# Substitutions in a minibinder against a Micrococcales thioredoxin family protein

Target, a thioredoxin family protein from Micrococcales: MAVELLIWSGCPSHDDARTRLRETLDALGRTDEPIEERWVESEGDAAALGFIGSPTIRVDGVEVVPFDEGEPTGLTCRVYLTRAGKYSPLPDRDDLREGLERLLTSR

Starting binder: DKELFLEKLEKFLELFEEAEEREKLTENMFRRFKKKYYIALEVQENDDDDDELEFFIEILEPAIEHLERILNR

Here is the predicted structure of the unmutated complex.
């Protein structure tokens, strides 16, 4: 069971993403859950990993916040849409919580 | 900063259109840049959220740099 944070140095959101992910895991009672960080720094690695932008959060290789099929891979910033209808560098807090809860408890 | 965002958006659009006209884009690059363009247009239309504007300036900067490299600028 691995919670992964995939990030690209060209997008400045990675510290905020790490913080939000830690806070969300802690709120779910997963204070001992490690976060495996992976820096994606080449177009080849992005393609191999199916990386559609920074930040990407996965549990056992499964995307925590859903995305549309066919999204192009690449070294780019991911654009999340919050439940308030705003574009954000970070996943909506509720989307993140619900996705983590589902994936960490259902296996 | 709305003025800076609009300058970046205009620059991105000029470069994207030129790269497309000169057939310098792979399918993956075209889809990636086209998606950014449509989202940036929605941000331009909503125009009241400084955090969104700053976020999109930060997105457009590396896209502009990538397009400039493709066009040898």
């Amino acid at each position: 069971m691995a919670v992964e944070l995939l990030i690209w140095s060209g997008c400045p959101s990675h510290d905020d993403a790490r913080t939000r992910l830690r806070e969300t895991l802690d709120a779910l009672g997963r204070t001992d859950e490690p976060i495996e960080e992976r820096w994606v720094e080449s177009e080849g690695d992005a393609a191999a990993l199916g990386f559609i932008g920074s930040p990407t959060i996965r549990v056992d290789g499964v995307e925590v916040v859903p995305f549309d099929e066919g999204e192009p891979t690449g070294l780019t910033c991911r654009v999340y849409l919050t439940r308030a209808g705003k574009y954000s560098p970070l996943p909506d807090r509720d989307d993140l919580r619900e996705g983590l809860e589902r994936l960490l408890t259902s296996r | 900063d709305k003025e800076l965002f609009l300058e970046k958006l205009e620059k991105f659009l000029e470069l994207f259109e030129e790269a497309e006209e000169r057939e310098k884009l792979t399918e993956n690059m075209f889809r990636r840049f086209k998606k950014k363009y449509y989202i940036a247009l929605e941000v331009q239309e909503n125009d009241d959220d400084d955090d969104e504007l700053e976020f999109f300036i930060e997105i457009l900067e590396p896209a502009i740099e990538h397009l400039e490299r493709i066009l040898n600028r």

All structures and binding effects described here are computed predictions, and none has been measured.

## 1. p.Asn28Gly

The binder substitution p.Asn28Gly is flagged for a possible loss of affinity. Asn28, in helix 2, hydrogen-bonds to the backbone of target Thr73, whereas glycine only grazes Pro72. Binder Arg32 picks up a bond to Thr73 but leaves Pro72. Losing the asparagine's bond, along with glycine's poor helix propensity, probably explains the decline. The starting design is kept.

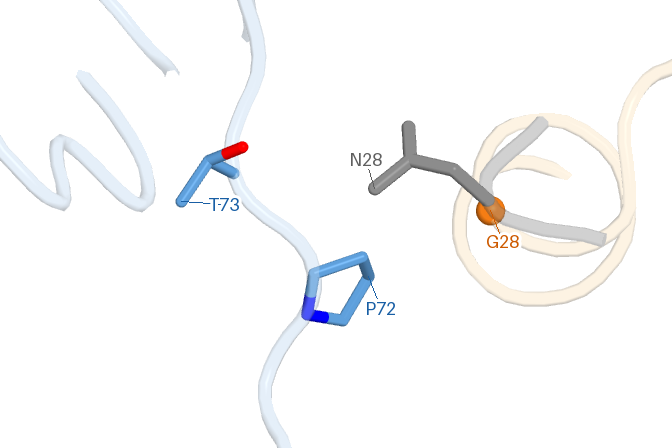
p.Asn28Gly beside target Pro72 and Thr73, with the old side chain gray, the new residue orange and target residues blue. The close-ups each come from a single predicted structure, whose polar contacts are dashed; a bond that most other predictions lack is treated as absent in the text.

## 2. p.Arg32Glu, p.Val43Gln and p.Phe55Leu

Given p.Arg32Glu, p.Val43Gln and p.Phe55Leu, the model expects greatly diminished binding. Originally, Arg32 in helix 2 forms a salt bridge with target Glu43, binder Val43 rests against target Tyr87, and Phe55 in helix 3 contacts target Val79 and Tyr87 to Pro89. The discarded mutant cannot be placed reliably on the target. Charge repulsion and reduced nonpolar contact are plausible causes, but the substitutions cannot be separated.

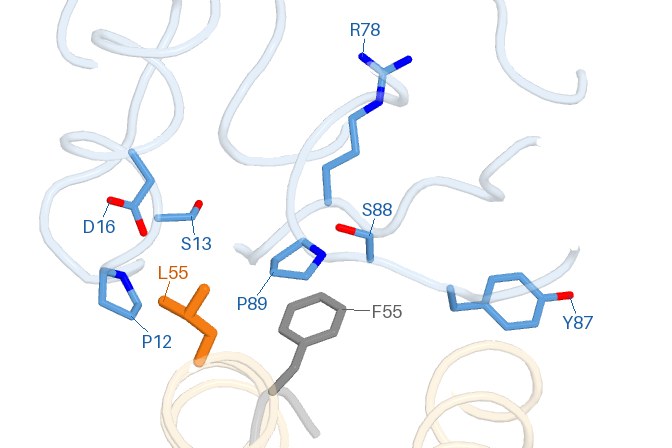
p.Phe55Leu with target Pro12, Arg78, Tyr87, Ser88 and Pro89.

## 3. p.Asp49His

Compared with the best design so far, p.Asp49His is computed to be about equivalent. This loop residue exchanges a salt bridge with target Lys86 for simple packing, while binder Asn28, Arg32 and Lys36 gain contacts. The bridge appears dispensable, or its loss is offset. Asp49 stays.

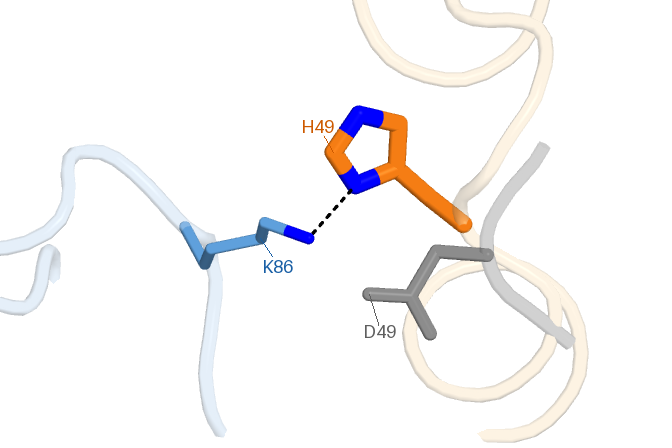
p.Asp49His beside target Lys86.

## 4. p.Pro62Gln

Introduced into the best design so far, p.Pro62Gln produces a predicted gain in binding. Pro62, in helix 3, lies against target Trp8; glutamine instead hydrogen-bonds to the backbone of Gly10. The new bond may be responsible, as may the removal of a proline, which interrupts helical hydrogen bonding. Gln62 is carried forward.

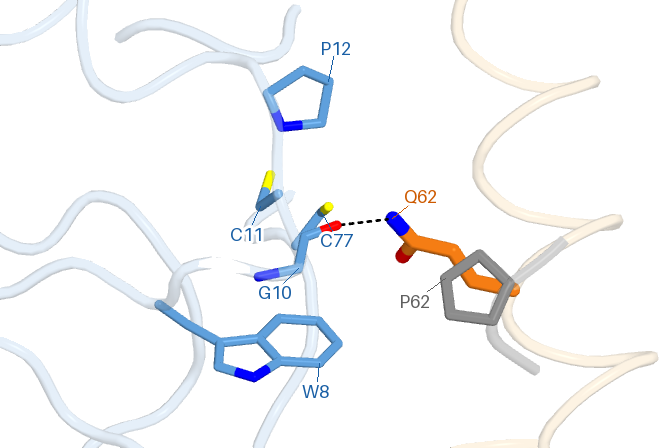
p.Pro62Gln with target Trp8, Gly10, Cys11, Pro12 and Cys77.

## 5. p.Arg31Trp, p.Asp48Trp and p.Glu52Tyr

In silico, p.Arg31Trp, p.Asp48Trp and p.Glu52Tyr together should lower affinity sharply. Three polar links to the target disappear: Arg31 (helix 2) to the Gly70 backbone, Asp48 (loop) to Lys86, and Glu52 (helix 3) to the Tyr87 backbone. Trp31 only brushes target Pro72, while Trp48 and Tyr52 lie against Lys86 and Tyr87. Binder Lys36, Val43 and Phe55 also lose contacts. Collectively, the bulky rings seem poor replacements for charged groups, and the mutant is dropped.

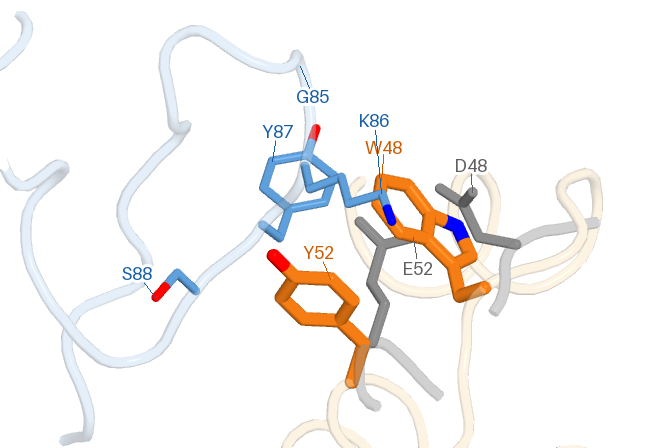
p.Glu52Tyr and p.Asp48Trp with target Gly85, Lys86, Tyr87 and Ser88.

## 6. p.Lys8Glu

Under p.Lys8Glu, predicted binding is essentially unaffected. Neither side chain at this helix 1 position makes lasting contact with the target, which probably explains why charge reversal is tolerated. Lys8 remains.

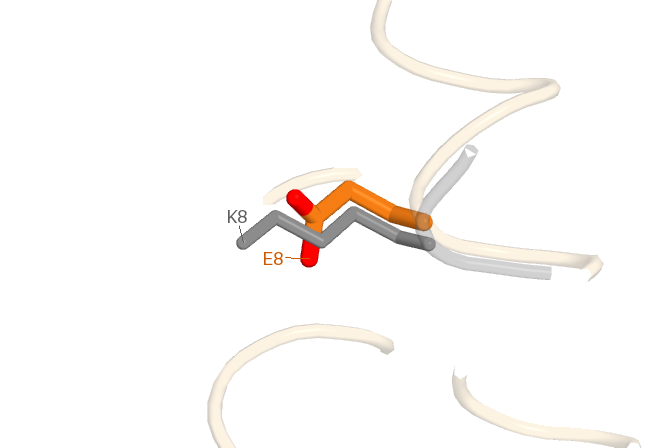
p.Lys8Glu, with no target residue near enough to draw.

## 7. p.Ile39Lys

The substitution p.Ile39Lys is flagged for a possible gain in affinity. Both residues pack from helix 2 against target Val79 and Tyr87, lysine presumably through its methylene groups, and binder Lys35 newly touches Pro72. These similar contacts do not readily explain the gain, although a positive charge may suit nearby target Glu71. Lys39 is adopted.

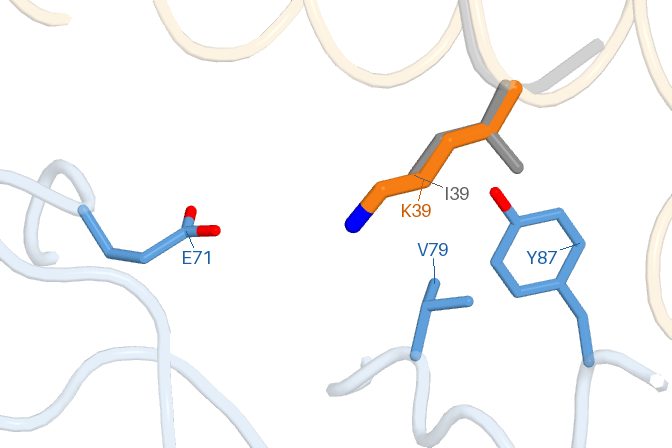
p.Ile39Lys with target Glu71, Val79 and Tyr87.

## 8. p.Glu42Asp

Given p.Glu42Asp, the model expects little change in binding. Although one methylene shorter, aspartate at this helix 2 position preserves both the hydrogen bond and the packing with target Tyr87. Either acid appears adequate, and Glu42 is retained.

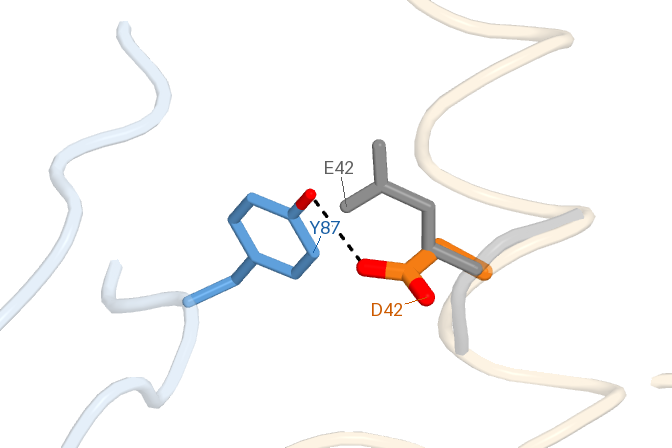
p.Glu42Asp beside target Tyr87.

## 9. p.Phe56Ile, p.Glu58Ile and p.His66Met

Against the best design so far, p.Phe56Ile, p.Glu58Ile and p.His66Met, all in helix 3, are computed to bind worse. Phe56 covers target Val79 and Tyr87, but isoleucine hardly reaches Tyr87. Position 58 loses its faint contact with target Pro12, and Met66 skims Glu43 and Leu75 where histidine skimmed Glu43. The missing aromatic ring is a plausible cause, though it is not tested alone. The mutant is set aside.

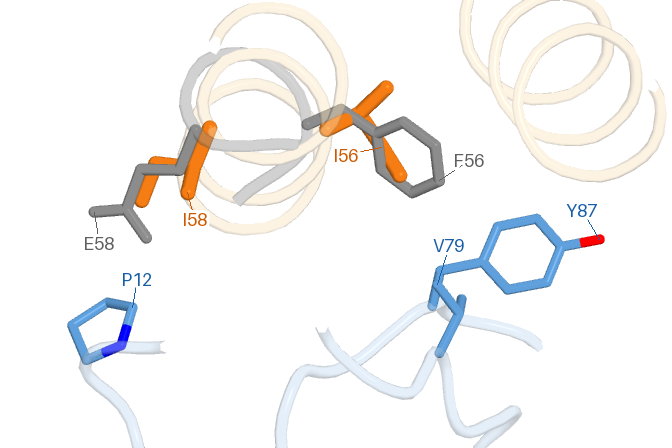
p.Phe56Ile and p.Glu58Ile with target Pro12, Val79 and Tyr87.

## 10. p.Glu45Asp

Introducing p.Glu45Asp produces no net change in predicted binding. Neither acid at this helix 2 position engages the target steadily. Elsewhere, binder Lys39 gains a salt bridge with target Glu71, and binder Ile59 parts from target Cys77. The substitution is not kept.

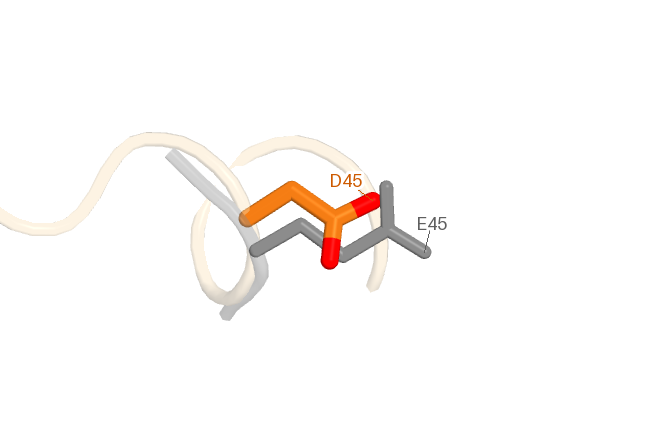
p.Glu45Asp, with no target residue within drawing range.

## 11. p.Lys36Gly

In silico, p.Lys36Gly should not appreciably alter affinity. Lys36, in helix 2, hydrogen-bonds to target Thr76 and the Cys77 backbone, whereas glycine holds no stable contact. The contacts do not explain this tolerance; perhaps the bonds barely repay the cost of ordering and desolvating a lysine. Lys36 stays.

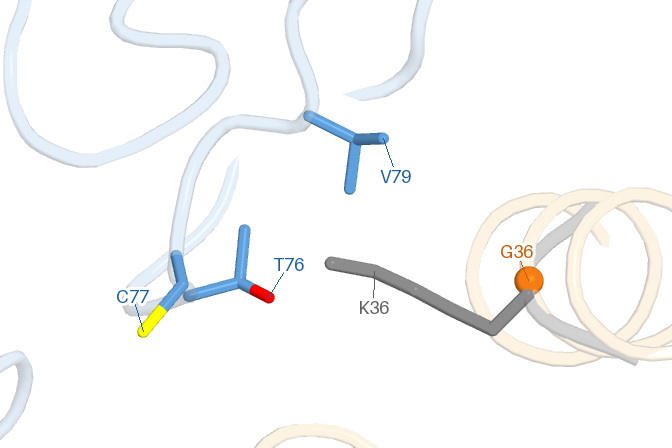
p.Lys36Gly with target Thr76, Cys77 and Val79.

## 12. p.Arg32Lys, p.Lys36Tyr and p.Phe56His

Under p.Arg32Lys, p.Lys36Tyr and p.Phe56His, predicted binding is far worse. Beforehand, Arg32 bridges to target Glu43, bonds to the Thr73 backbone and lies along Pro72, Gly74 and Thr76, while Lys36 and Phe56 make the contacts described above. The mutant has no dependable binding geometry and is dropped. Lysine lacks arginine's flat guanidinium group, tyrosine adds bulk and histidine is more polar than phenylalanine, so any could contribute.

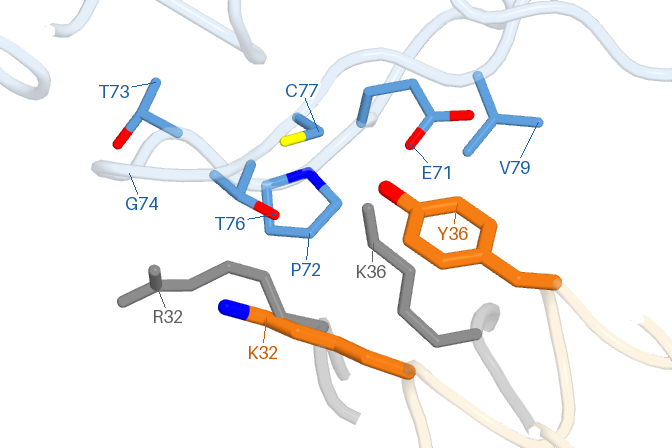
p.Arg32Lys and p.Lys36Tyr, laid onto the earlier design's pose, with target Glu71 to Cys77 (except Leu75) and Val79.

## 13. p.Asn28Tyr

The substitution p.Asn28Tyr is flagged for a possible large loss of affinity. Tyrosine settles against target Pro72 but gives up the bond to Thr73. Binder Arg31 also loses Pro72, and Lys36 its bond to Cys77. Since glycine is unfavorable too, this position appears to need a compact hydrogen-bonding side chain. Asn28 is retained.

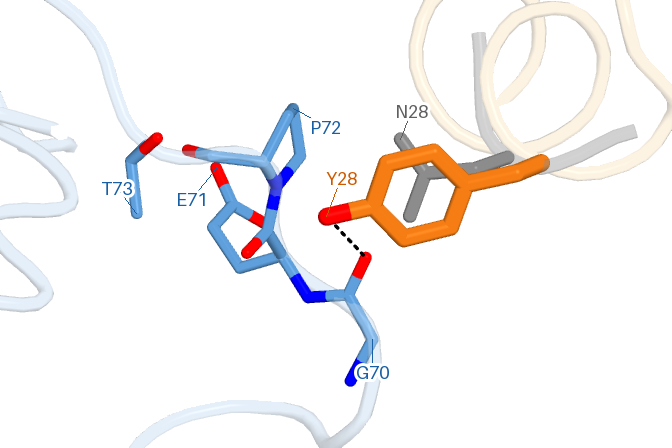
p.Asn28Tyr, with the old binder laid onto the new pose, beside target Gly70, Glu71, Pro72 and Thr73.

## 14. p.Phe55Tyr

Given p.Phe55Tyr, the model expects much weaker binding. Tyrosine keeps the contacts with target Tyr87, Ser88 and Pro89 and adds a hydrogen bond to the Arg78 backbone, but loses Val79. Binder Asn28 also releases Thr73. Accommodating the hydroxyl may shift the binder at a cost exceeding the new bond's worth. Phe55 remains.

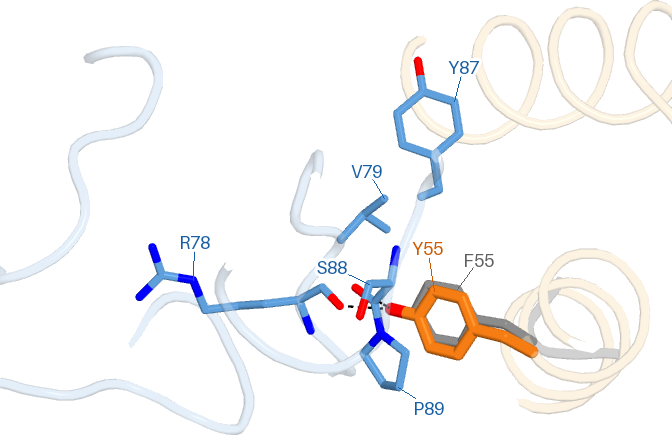
p.Phe55Tyr with target Arg78, Val79, Tyr87, Ser88 and Pro89.

## 15. p.Asp50Leu, p.Glu54Arg and p.Glu58Val

Relative to the best design so far, p.Asp50Leu, p.Glu54Arg and p.Glu58Val, all in helix 3, are computed to bind better. Positions 50 and 54 lack persistent target contacts before and after, while Val58 packs against target Pro12, which glutamate only grazed. This nonpolar contact may help, as may removing three negative charges opposite an acidic target. No substitution can be credited individually, and all three are carried forward.

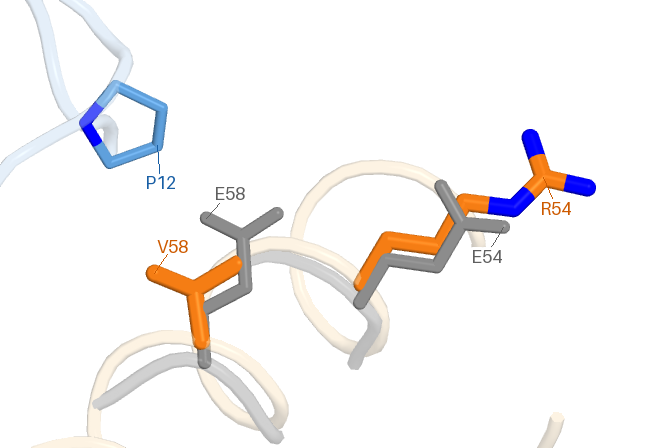
p.Glu58Val and p.Glu54Arg with target Pro12.

## 16. p.Lys35Ser

Introducing p.Lys35Ser leaves predicted binding about the same. Lys35, in helix 2, forms a salt bridge with target Glu71 and lies against Glu71 and Pro72. Serine sustains none of this, and binder Lys36 loses target Val79. These contacts seem to contribute little overall, and the substitution is not adopted.

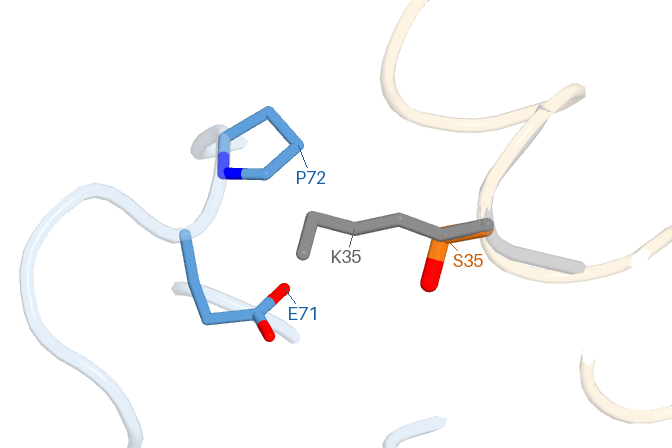
p.Lys35Ser with target Glu71 and Pro72.

## The final design

Mutant 15 is the best overall, combining p.Ile39Lys, p.Asp50Leu, p.Glu54Arg, p.Glu58Val and p.Pro62Gln. It is predicted to bind far better than the starting design, with a confidently modelled interface.

Final binder: DKELFLEKLEKFLELFEEAEEREKLTENMFRRFKKKYYKALEVQENDDDLDELRFFIVILEQAIEHLERILNR

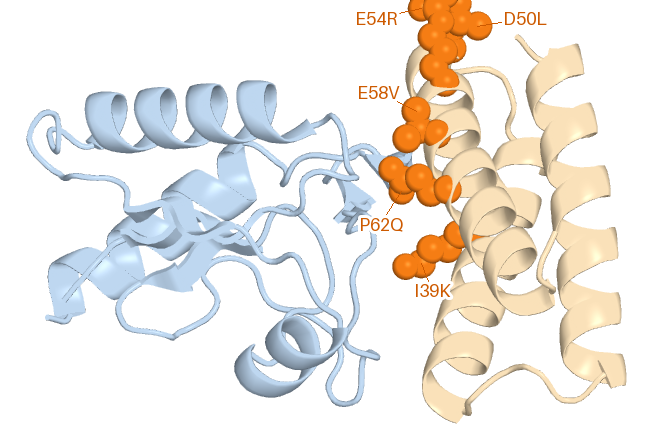
The final complex, with the target pale blue, the binder pale orange and side chains that differ from the start as orange spheres.

## What the target wants from a binder

The predictions favor nonpolar packing against target Val79 and Tyr87 to Pro89, supplied by phenylalanine at binder position 55 and probably at 56, with lysine preferred to isoleucine at 39. They also favor hydrogen bonds to the target's loop backbone, from Asn28 to Thr73 and from Gln62 to Gly10. On the weaker evidence of combined substitutions, they support keeping binder Arg31, Arg32, Asp48 and Glu52 as polar anchors, and pairing Val58 with Leu50 and Arg54.

Binder positions 8, 35, 36, 42, 45 and 49 each tolerate the single substitution tested. The predictions argue against glycine or tyrosine at 28, tyrosine at 55, proline at 62, and replacing several charged anchors with aromatic rings at once.